The target was a PqqD family protein from Rothia, or possibly one domain of it, and the binder was an antibody Fv with heavy and light variable domains.

Target sequence: MEKQIDPLYLRAEHTAFVYETDLDDSQEGSDKLYLANLLTSELLVLEGSGPVIWDLLDEPKTANTLMTQVAETFEVSVETVEGPVLSFLSSLENQGFVQH

Starting Fv: VH: EVQLQESGPSLVKPSQTLSLTCSVTGDSITSGYWSWIRKFPGNKLEYMGYISDSGSTYYHPSLKSRISITRDTSKNQYYLQLNSVTTEDTATYYCASLARGVWGAGTTVTVSS VL: DIVLTQSPATLSVTPGDSVSLSCRASQSVGRILHWYQQKSHESPRLLIKYTSFRASGIPSRFSGSGSGTDFTLSINSVETEDFGMYFCQQRYKSPNTFGGGTKLEIK

Computed backbone of the complex, before any changes:
Amino acid sequence: MEKQIDPLYLRAEHTAFVYETDLDDSQEGSDKLYLANLLTSELLVLEGSGPVIWDLLDEPKTANTLMTQVAETFEVSVETVEGPVLSFLSSLENQGFVQH
Amino acid sequence: EVQLQESGPSLVKPSQTLSLTCSVTGDSITSGYWSWIRKFPGNKLEYMGYISDSGSTYYHPSLKSRISITRDTSKNQYYLQLNSVTTEDTATYYCASLARGVWGAGTTVTVSS
Amino acid sequence: DIVLTQSPATLSVTPGDSVSLSCRASQSVGRILHWYQQKSHESPRLLIKYTSFRASGIPSRFSGSGSGTDFTLSINSVETEDFGMYFCQQRYKSPNTFGGGTKLEIK
């Protein structure tokens, strides 16, 4: 059988990020993560599961490895996270925050 | 409301197999991940492993040669087996659903001659 | 393995004091860090998930902050029921690991 080499996804270079809770201790329960592309000035706010998926991309990973880790972290099936993870990767790549 | 309860022997002799049962009520063990965690004398916690919704398992590397986690979905129970125990395996054993934040009451197992 | 170092090991306070408990990771765990409380003769109780989200039923006097390697659990105006052990846990990278704990005790 032909083996398919899955590309490694990683955070794009020149991306800065900060969690809202690191800026203001009065922001209890905030899940916001602010991303900035320092070359283009593109700005993005991640909420919900997005910040967790971003955390797991601190090292390069295939989409399959990332899905497995996200599923393990949330303790849900891989099928549950497949759509959200692939959408996350596609969306952030289109906006210049993720590359492969 | 999800509840977990450990059961099994409180005393096991060295070199024997420690076997524990976790009985789950309030949800199916085919939903989510189900873990075993132990707390040693001195309050050190060790994550032992899990069984997933699909029945796949993960084991802590230091235990991989002697641990087995299995389940019986018809009884809504999952199990811990730890082979070749020593006195260093004396601990309180918990079953847990970490994502739900729910732990069993724990069962203390002493490994002694 | 990712080592979580909690400090102080013991914290003695009077009810009404506000306190902060530290958890430091040997490498970045992003925000995938959780806090548990364990009182004597009880099982652990989840307090804070993903650094800053209070679990269901947890009073607002508990809060969490941090990212990467440096995390804090804060208790504003400690109540008598808050005394016990506090553990952090990372679930970023296998094996999942716990900190050594901080004992919160009455002064």

The site on the target was rich in acidic residues. It took in strand residue Y19, helical residues including T21, D22, V52, D55, L56 and A71 to F74, and loops at E28 to K32, D58 to E59 and E75 to S77. Numbering runs sequentially along each chain and follows no antibody scheme. All structures and effects on binding came from computational prediction, and none was measured. Each mutant was built on the working design, meaning the best one up to that point, and compared with it.

Heavy D53→E lengthened an acidic side chain in CDR-H2 that lay against target S77. Predicted binding held steady, and the starting Fv remained the working design. The glutamate also lay against S77, so the extra methylene apparently reached nothing new.

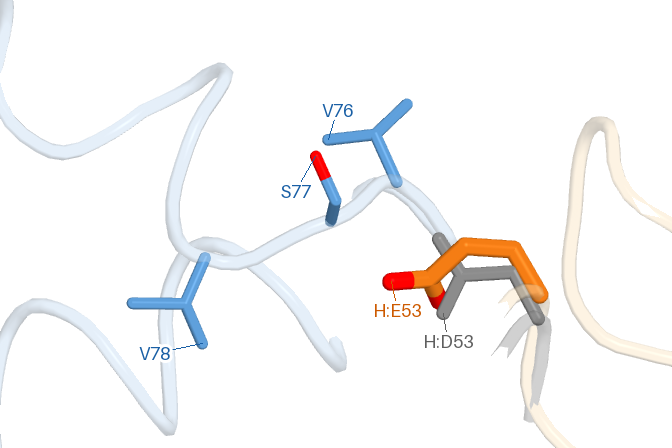
Heavy D53→E beside target V76, S77 and V78, with the old side chain in gray, the new one in orange and target residues in blue. Throughout, dashed lines are the polar contacts of just the one model drawn; the text counts only contacts that most of the models share.

Light S52→N altered a CDR-L2 serine that hydrogen-bonded to the backbone of target G29 and S30. The mutant's predicted affinity probably stayed level with the working design, and the serine was retained. Asparagine only grazed target T21, G29 and S30, which suggested that those hydrogen bonds contributed little.

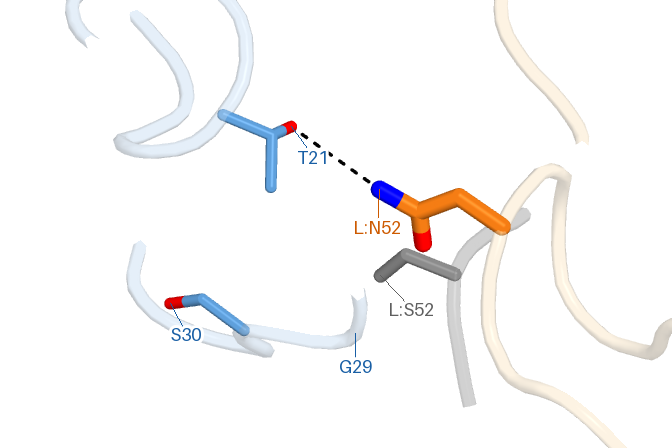
Light S52→N with target T21, G29 and S30.

Light F53→Q replaced a CDR-L2 aromatic ring that rested on target G29 and D31. With glutamine in place, predicted binding rose, and this mutant became the working design. The new side chain made only glancing contact with the same residues, so no added interaction explained the gain. A polar amide may simply have suited this acidic loop better than a hydrophobic ring.

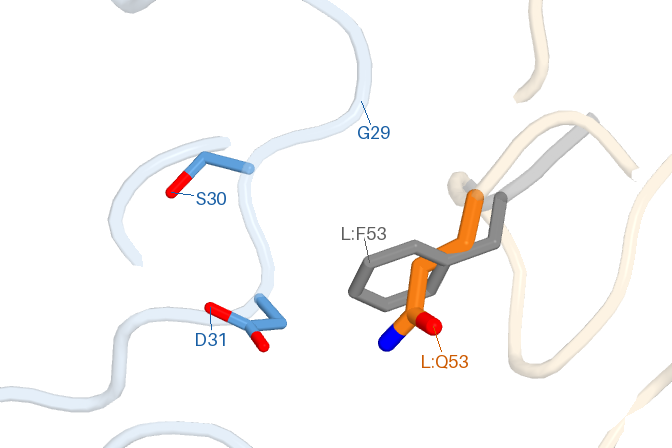
Light F53→Q with target G29, S30 and D31.

Light R54→N removed a CDR-L2 arginine that had formed a salt bridge with target E28 in the starting model but now only brushed it. Benchmarked against the working design, the mutant ranked about equally for predicted binding and was not adopted. Asparagine had no consistent contact with the target. The charge pair was probably too intermittent to matter much.

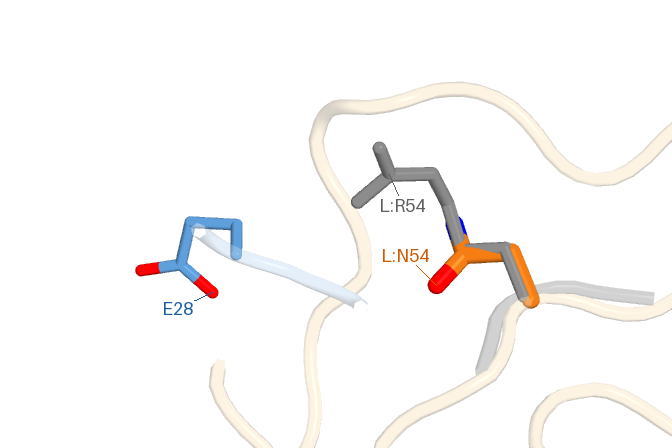
Light R54→N with target E28.

Heavy A99→H enlarged a CDR-H3 residue that sat against target E75 and hydrogen-bonded to it through its own backbone. There was reason to expect weaker binding from this substitution, so the alanine stayed. Histidine kept that bond, added one to the E75 backbone and reached target V76. These richer contacts did not account for the decline, though fitting a ring so close to the loop may have carried a cost.

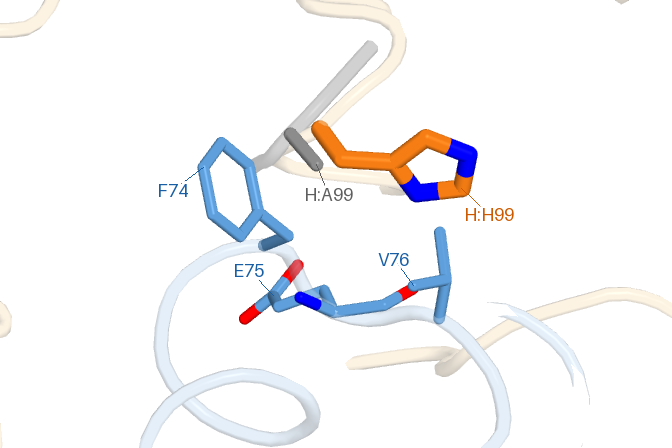
Heavy A99→H with target F74, E75 and V76.

Heavy D53→Y put an aromatic side chain in place of the CDR-H2 aspartate next to target S77. Predicted binding went up, and the substitution joined light F53→Q in the working design. Tyrosine still lay against S77 and also hydrogen-bonded to the backbone of target V78. Elsewhere, heavy Y33 reached target A71, and light R31 shifted from target T21 to D31. The tyrosine's longer reach may have helped, but the gain could not be assigned to any one contact.

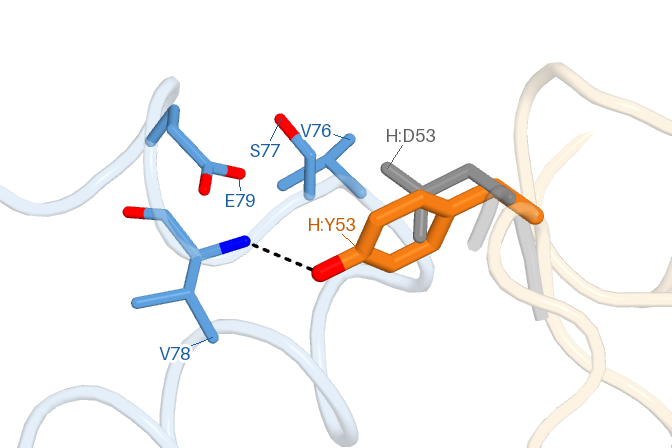
Heavy D53→Y with target V76, S77, V78 and E79.

Light R31→K kept the positive charge at a CDR-L1 position that touched target Y19 and D31 and made hydrogen bonds with D31 and D55. Modelled binding deteriorated relative to the working design, and arginine was kept. Lysine gave up D31 for a hydrogen bond to target T21 and a salt bridge with D22, while light framework residues G66 and S67 lost contacts with target Y19, T21 and D22. Charge alone seemed insufficient, and the broad guanidinium group may have fitted better among these neighbours.

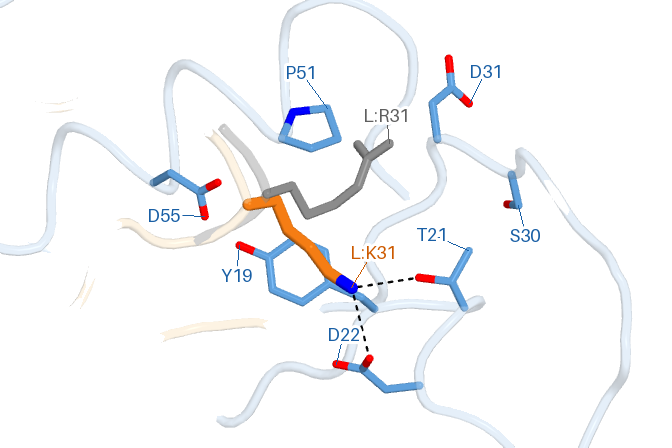
Light R31→K with target Y19, T21, D22, D31 and D55.

Light G30→R added a long, basic side chain to CDR-L1 where glycine had skimmed target Y19 and D55. The mutant's computed affinity probably sank below that of the working design, and it was set aside. Arginine lay along target D55 and D58 and formed a salt bridge with D58. However, heavy Y33 and heavy Y50 lost their packing on target A71 and E72 respectively, hinting that the added bulk had shifted the whole Fv.

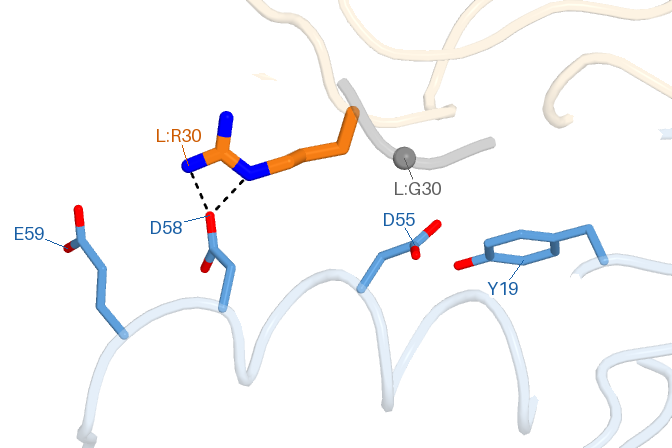
Light G30→R with target Y19, D55, D58 and E59.

Light T51→L swapped a small polar CDR-L2 residue, in only faint contact with target T21, for a larger hydrophobic one. With leucine there, predicted binding fell sharply, and threonine was retained. Leucine hardly touched T21 either, but light R31 lost target D31 and light I32 came away from target D55. The effect was probably indirect, with the larger residue disturbing the neighbouring CDR-L1.

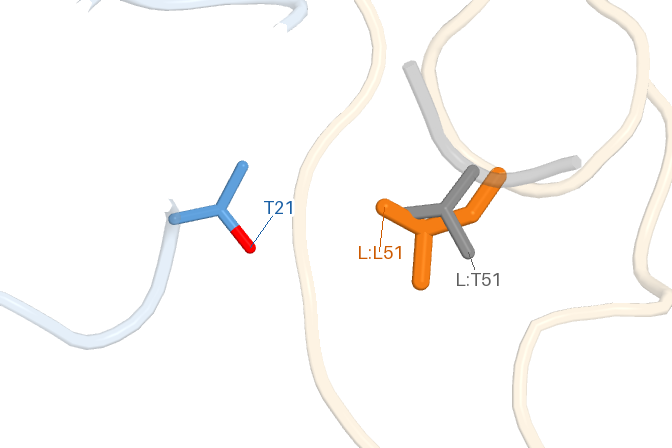
Light T51→L with target T21.

Light Y50→M exchanged the CDR-L2 ring packed against target V52 and F74 for a flexible hydrophobic chain. Set against the working design, the mutant ranked lower for predicted binding and was dropped. Methionine reached V52 but not F74, and light R31 moved from target D31 to T21. A broad, rigid ring seemed better able to span this hydrophobic patch.

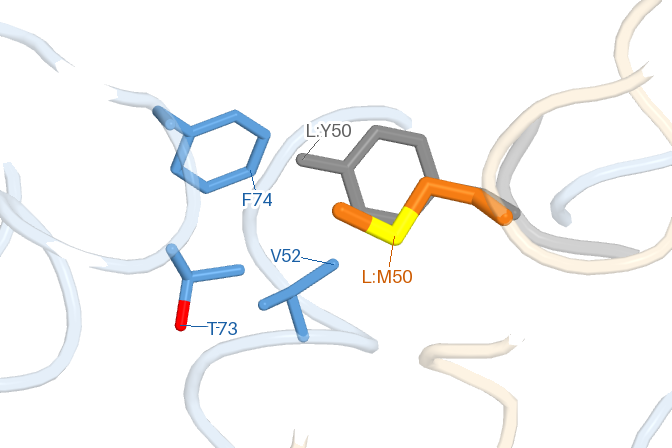
Light Y50→M with target V52, T73 and F74.

Heavy Y50→R introduced a positive charge in CDR-H2, where tyrosine both packed against target E72 and hydrogen-bonded to it. The substitution was expected to weaken binding and was not carried forward. Arginine formed a salt bridge with E72 but lost the packing, and light-chain contacts with target G29 and D31 also lapsed. The ion pair, which would have competed with water, apparently did not make up for the ring.

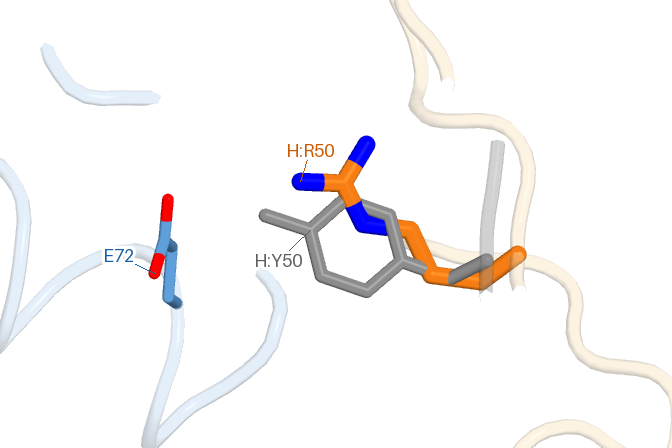
Heavy Y50→R with target E72.

Light Y92→F removed the hydroxyl from a CDR-L3 tyrosine that lay against target D55 and D58 and hydrogen-bonded to D58. Computed binding was up on the working design, and phenylalanine was carried forward as well. The ring now packed on target L56 and D58, without the hydrogen bond. Nonpolar contact with the leucine was plausibly worth more than the polar bond had been.

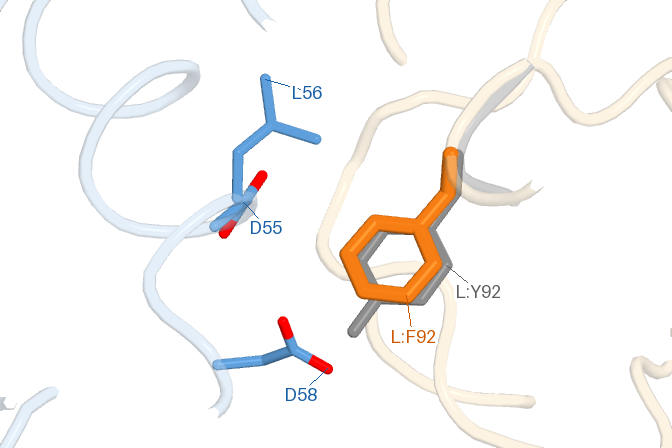
Light Y92→F with target D55, L56 and D58.

Light G30→A added just a methyl group to the CDR-L1 glycine that passed close to target Y19 and D55. Predicted binding worsened, and the glycine stayed. Alanine pressed against D55 and light R31 gained a salt bridge with target D22, but R31 lost its backbone hydrogen bond to D55 and light I32 lost target V52. Since arginine had also fared worse here, the loop probably relied on glycine's small size or backbone freedom.

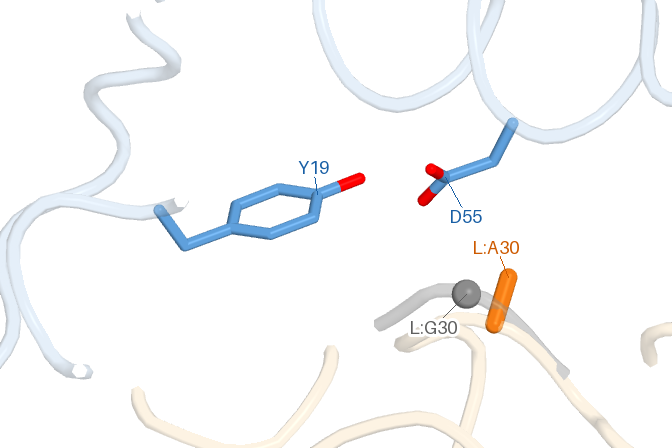
Light G30→A with target Y19 and D55.

Heavy Y53→E returned an acid to the CDR-H2 position where tyrosine touched target S77 and bonded to the V78 backbone. Modelled affinity probably stayed level with the working design, which kept its tyrosine. Glutamate held the S77 contact but lacked the hydrogen bond. Glutamate had now matched both aspartate and tyrosine, in different backgrounds, although tyrosine had beaten aspartate. The contacts did not resolve this, and the V78 bond appeared dispensable.

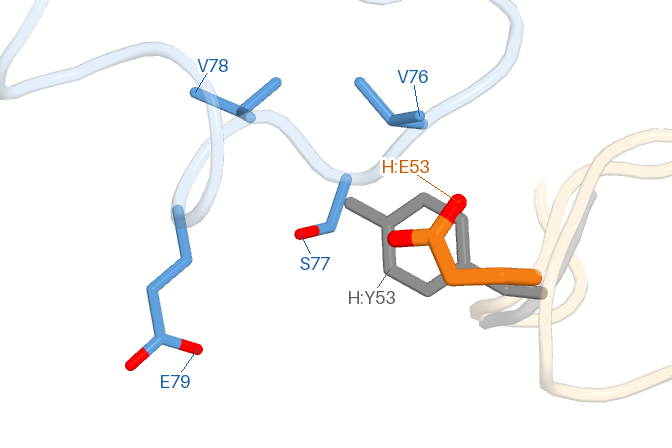
Heavy Y53→E with target V76, S77, V78 and E79.

Heavy G32→S gave a small polar side chain to a CDR-H1 glycine at the fringe of target E75. With serine in place, predicted binding was essentially unchanged, and the substitution was not taken up. Serine hydrogen-bonded to the E75 backbone, and heavy Y53 gained contact with target V76. The new bond may only have replaced one with water.

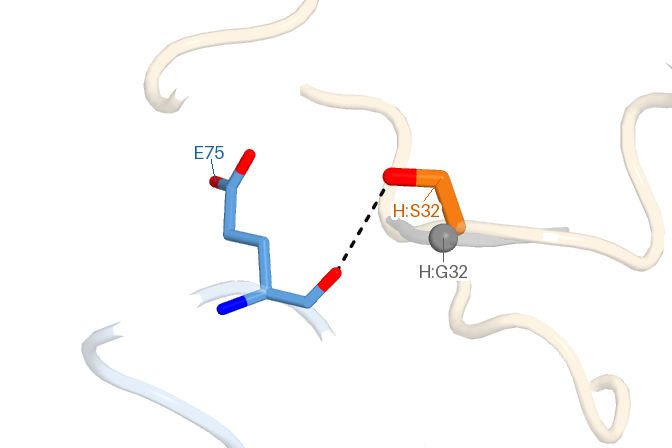
Heavy G32→S with target E75.

Light I32→E placed an acid in CDR-L1 where isoleucine nestled against target V52, D55, L56 and T73. Compared with the working design, the mutant ranked lower for predicted binding, and isoleucine was kept. Glutamate lost L56 and T73 and brought its negative charge close to D55. Repulsion and poorer hydrophobic packing likely outweighed the salt bridges that light K93 gained with target D58 and E59.

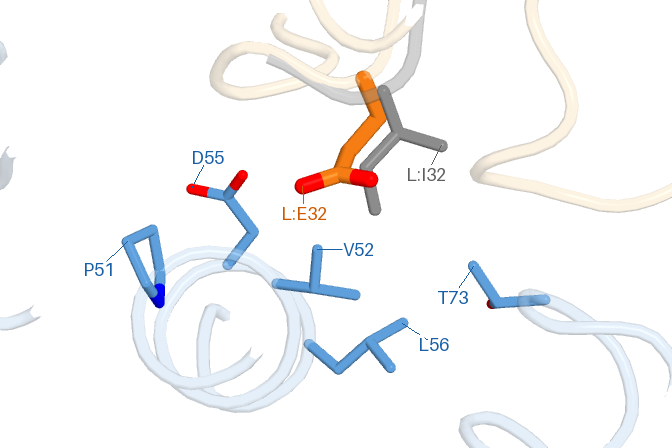
Light I32→E with target V52, D55, L56 and T73.

Light Y50→R put a charged side chain in place of the CDR-L2 ring that covered target V52, T73 and F74. The prediction pointed to much weaker binding, and the working design stood. Arginine merely grazed V52, and light I32 lost its hold on target V52 and D55. Together with the methionine mutant, this suggested that the patch preferred an aromatic ring and tolerated a charge especially poorly.

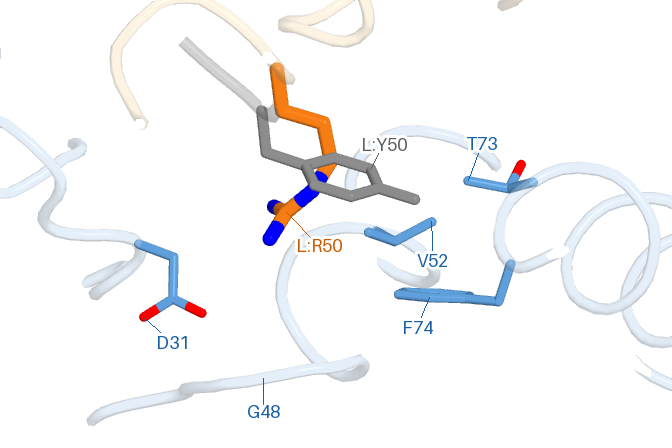
Light Y50→R with target V52, T73 and F74.

The best design overall carried heavy D53→Y, light F53→Q and light Y92→F. Its predicted binding was far better than that of the starting Fv, and its interface was modelled with confidence.

Final Fv: VH: EVQLQESGPSLVKPSQTLSLTCSVTGDSITSGYWSWIRKFPGNKLEYMGYISYSGSTYYHPSLKSRISITRDTSKNQYYLQLNSVTTEDTATYYCASLARGVWGAGTTVTVSS VL: DIVLTQSPATLSVTPGDSVSLSCRASQSVGRILHWYQQKSHESPRLLIKYTSQRASGIPSRFSGSGSGTDFTLSINSVETEDFGMYFCQQRFKSPNTFGGGTKLEIK

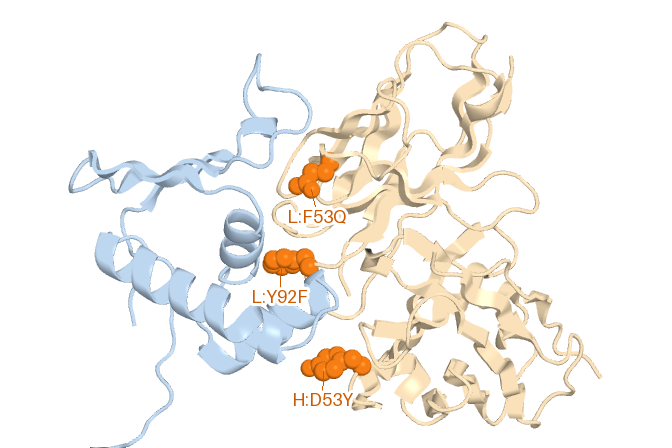
The whole final complex, with the target in pale blue, the Fv in pale orange and side chains that differ from the start as orange spheres.

The predictions favored a binder that covered the target's hydrophobic patch around V52, L56 and F74, using an aromatic ring at light 50, an aliphatic side chain at light 32 and phenylalanine at light 92. Around this, they favored arginine at light 31 against target Y19 and D55, tyrosine at heavy 50 against target E72, and glutamine over phenylalanine at light 53. Heavy Y33, heavy L98, heavy A99 and light R91 held target E75 in the models, though only A99 was varied. Tyrosine at heavy 53 was preferred to aspartate, but glutamate did about as well as either.

The predictions disfavored larger residues at light G30, light T51 and heavy A99, and a charge at light 32 or light 50. Although the site was acidic, adding arginine lowered predicted binding wherever it was tried, even when a salt bridge formed. Preserving shape and packing appeared to count for more than adding charge pairs or hydrogen bonds.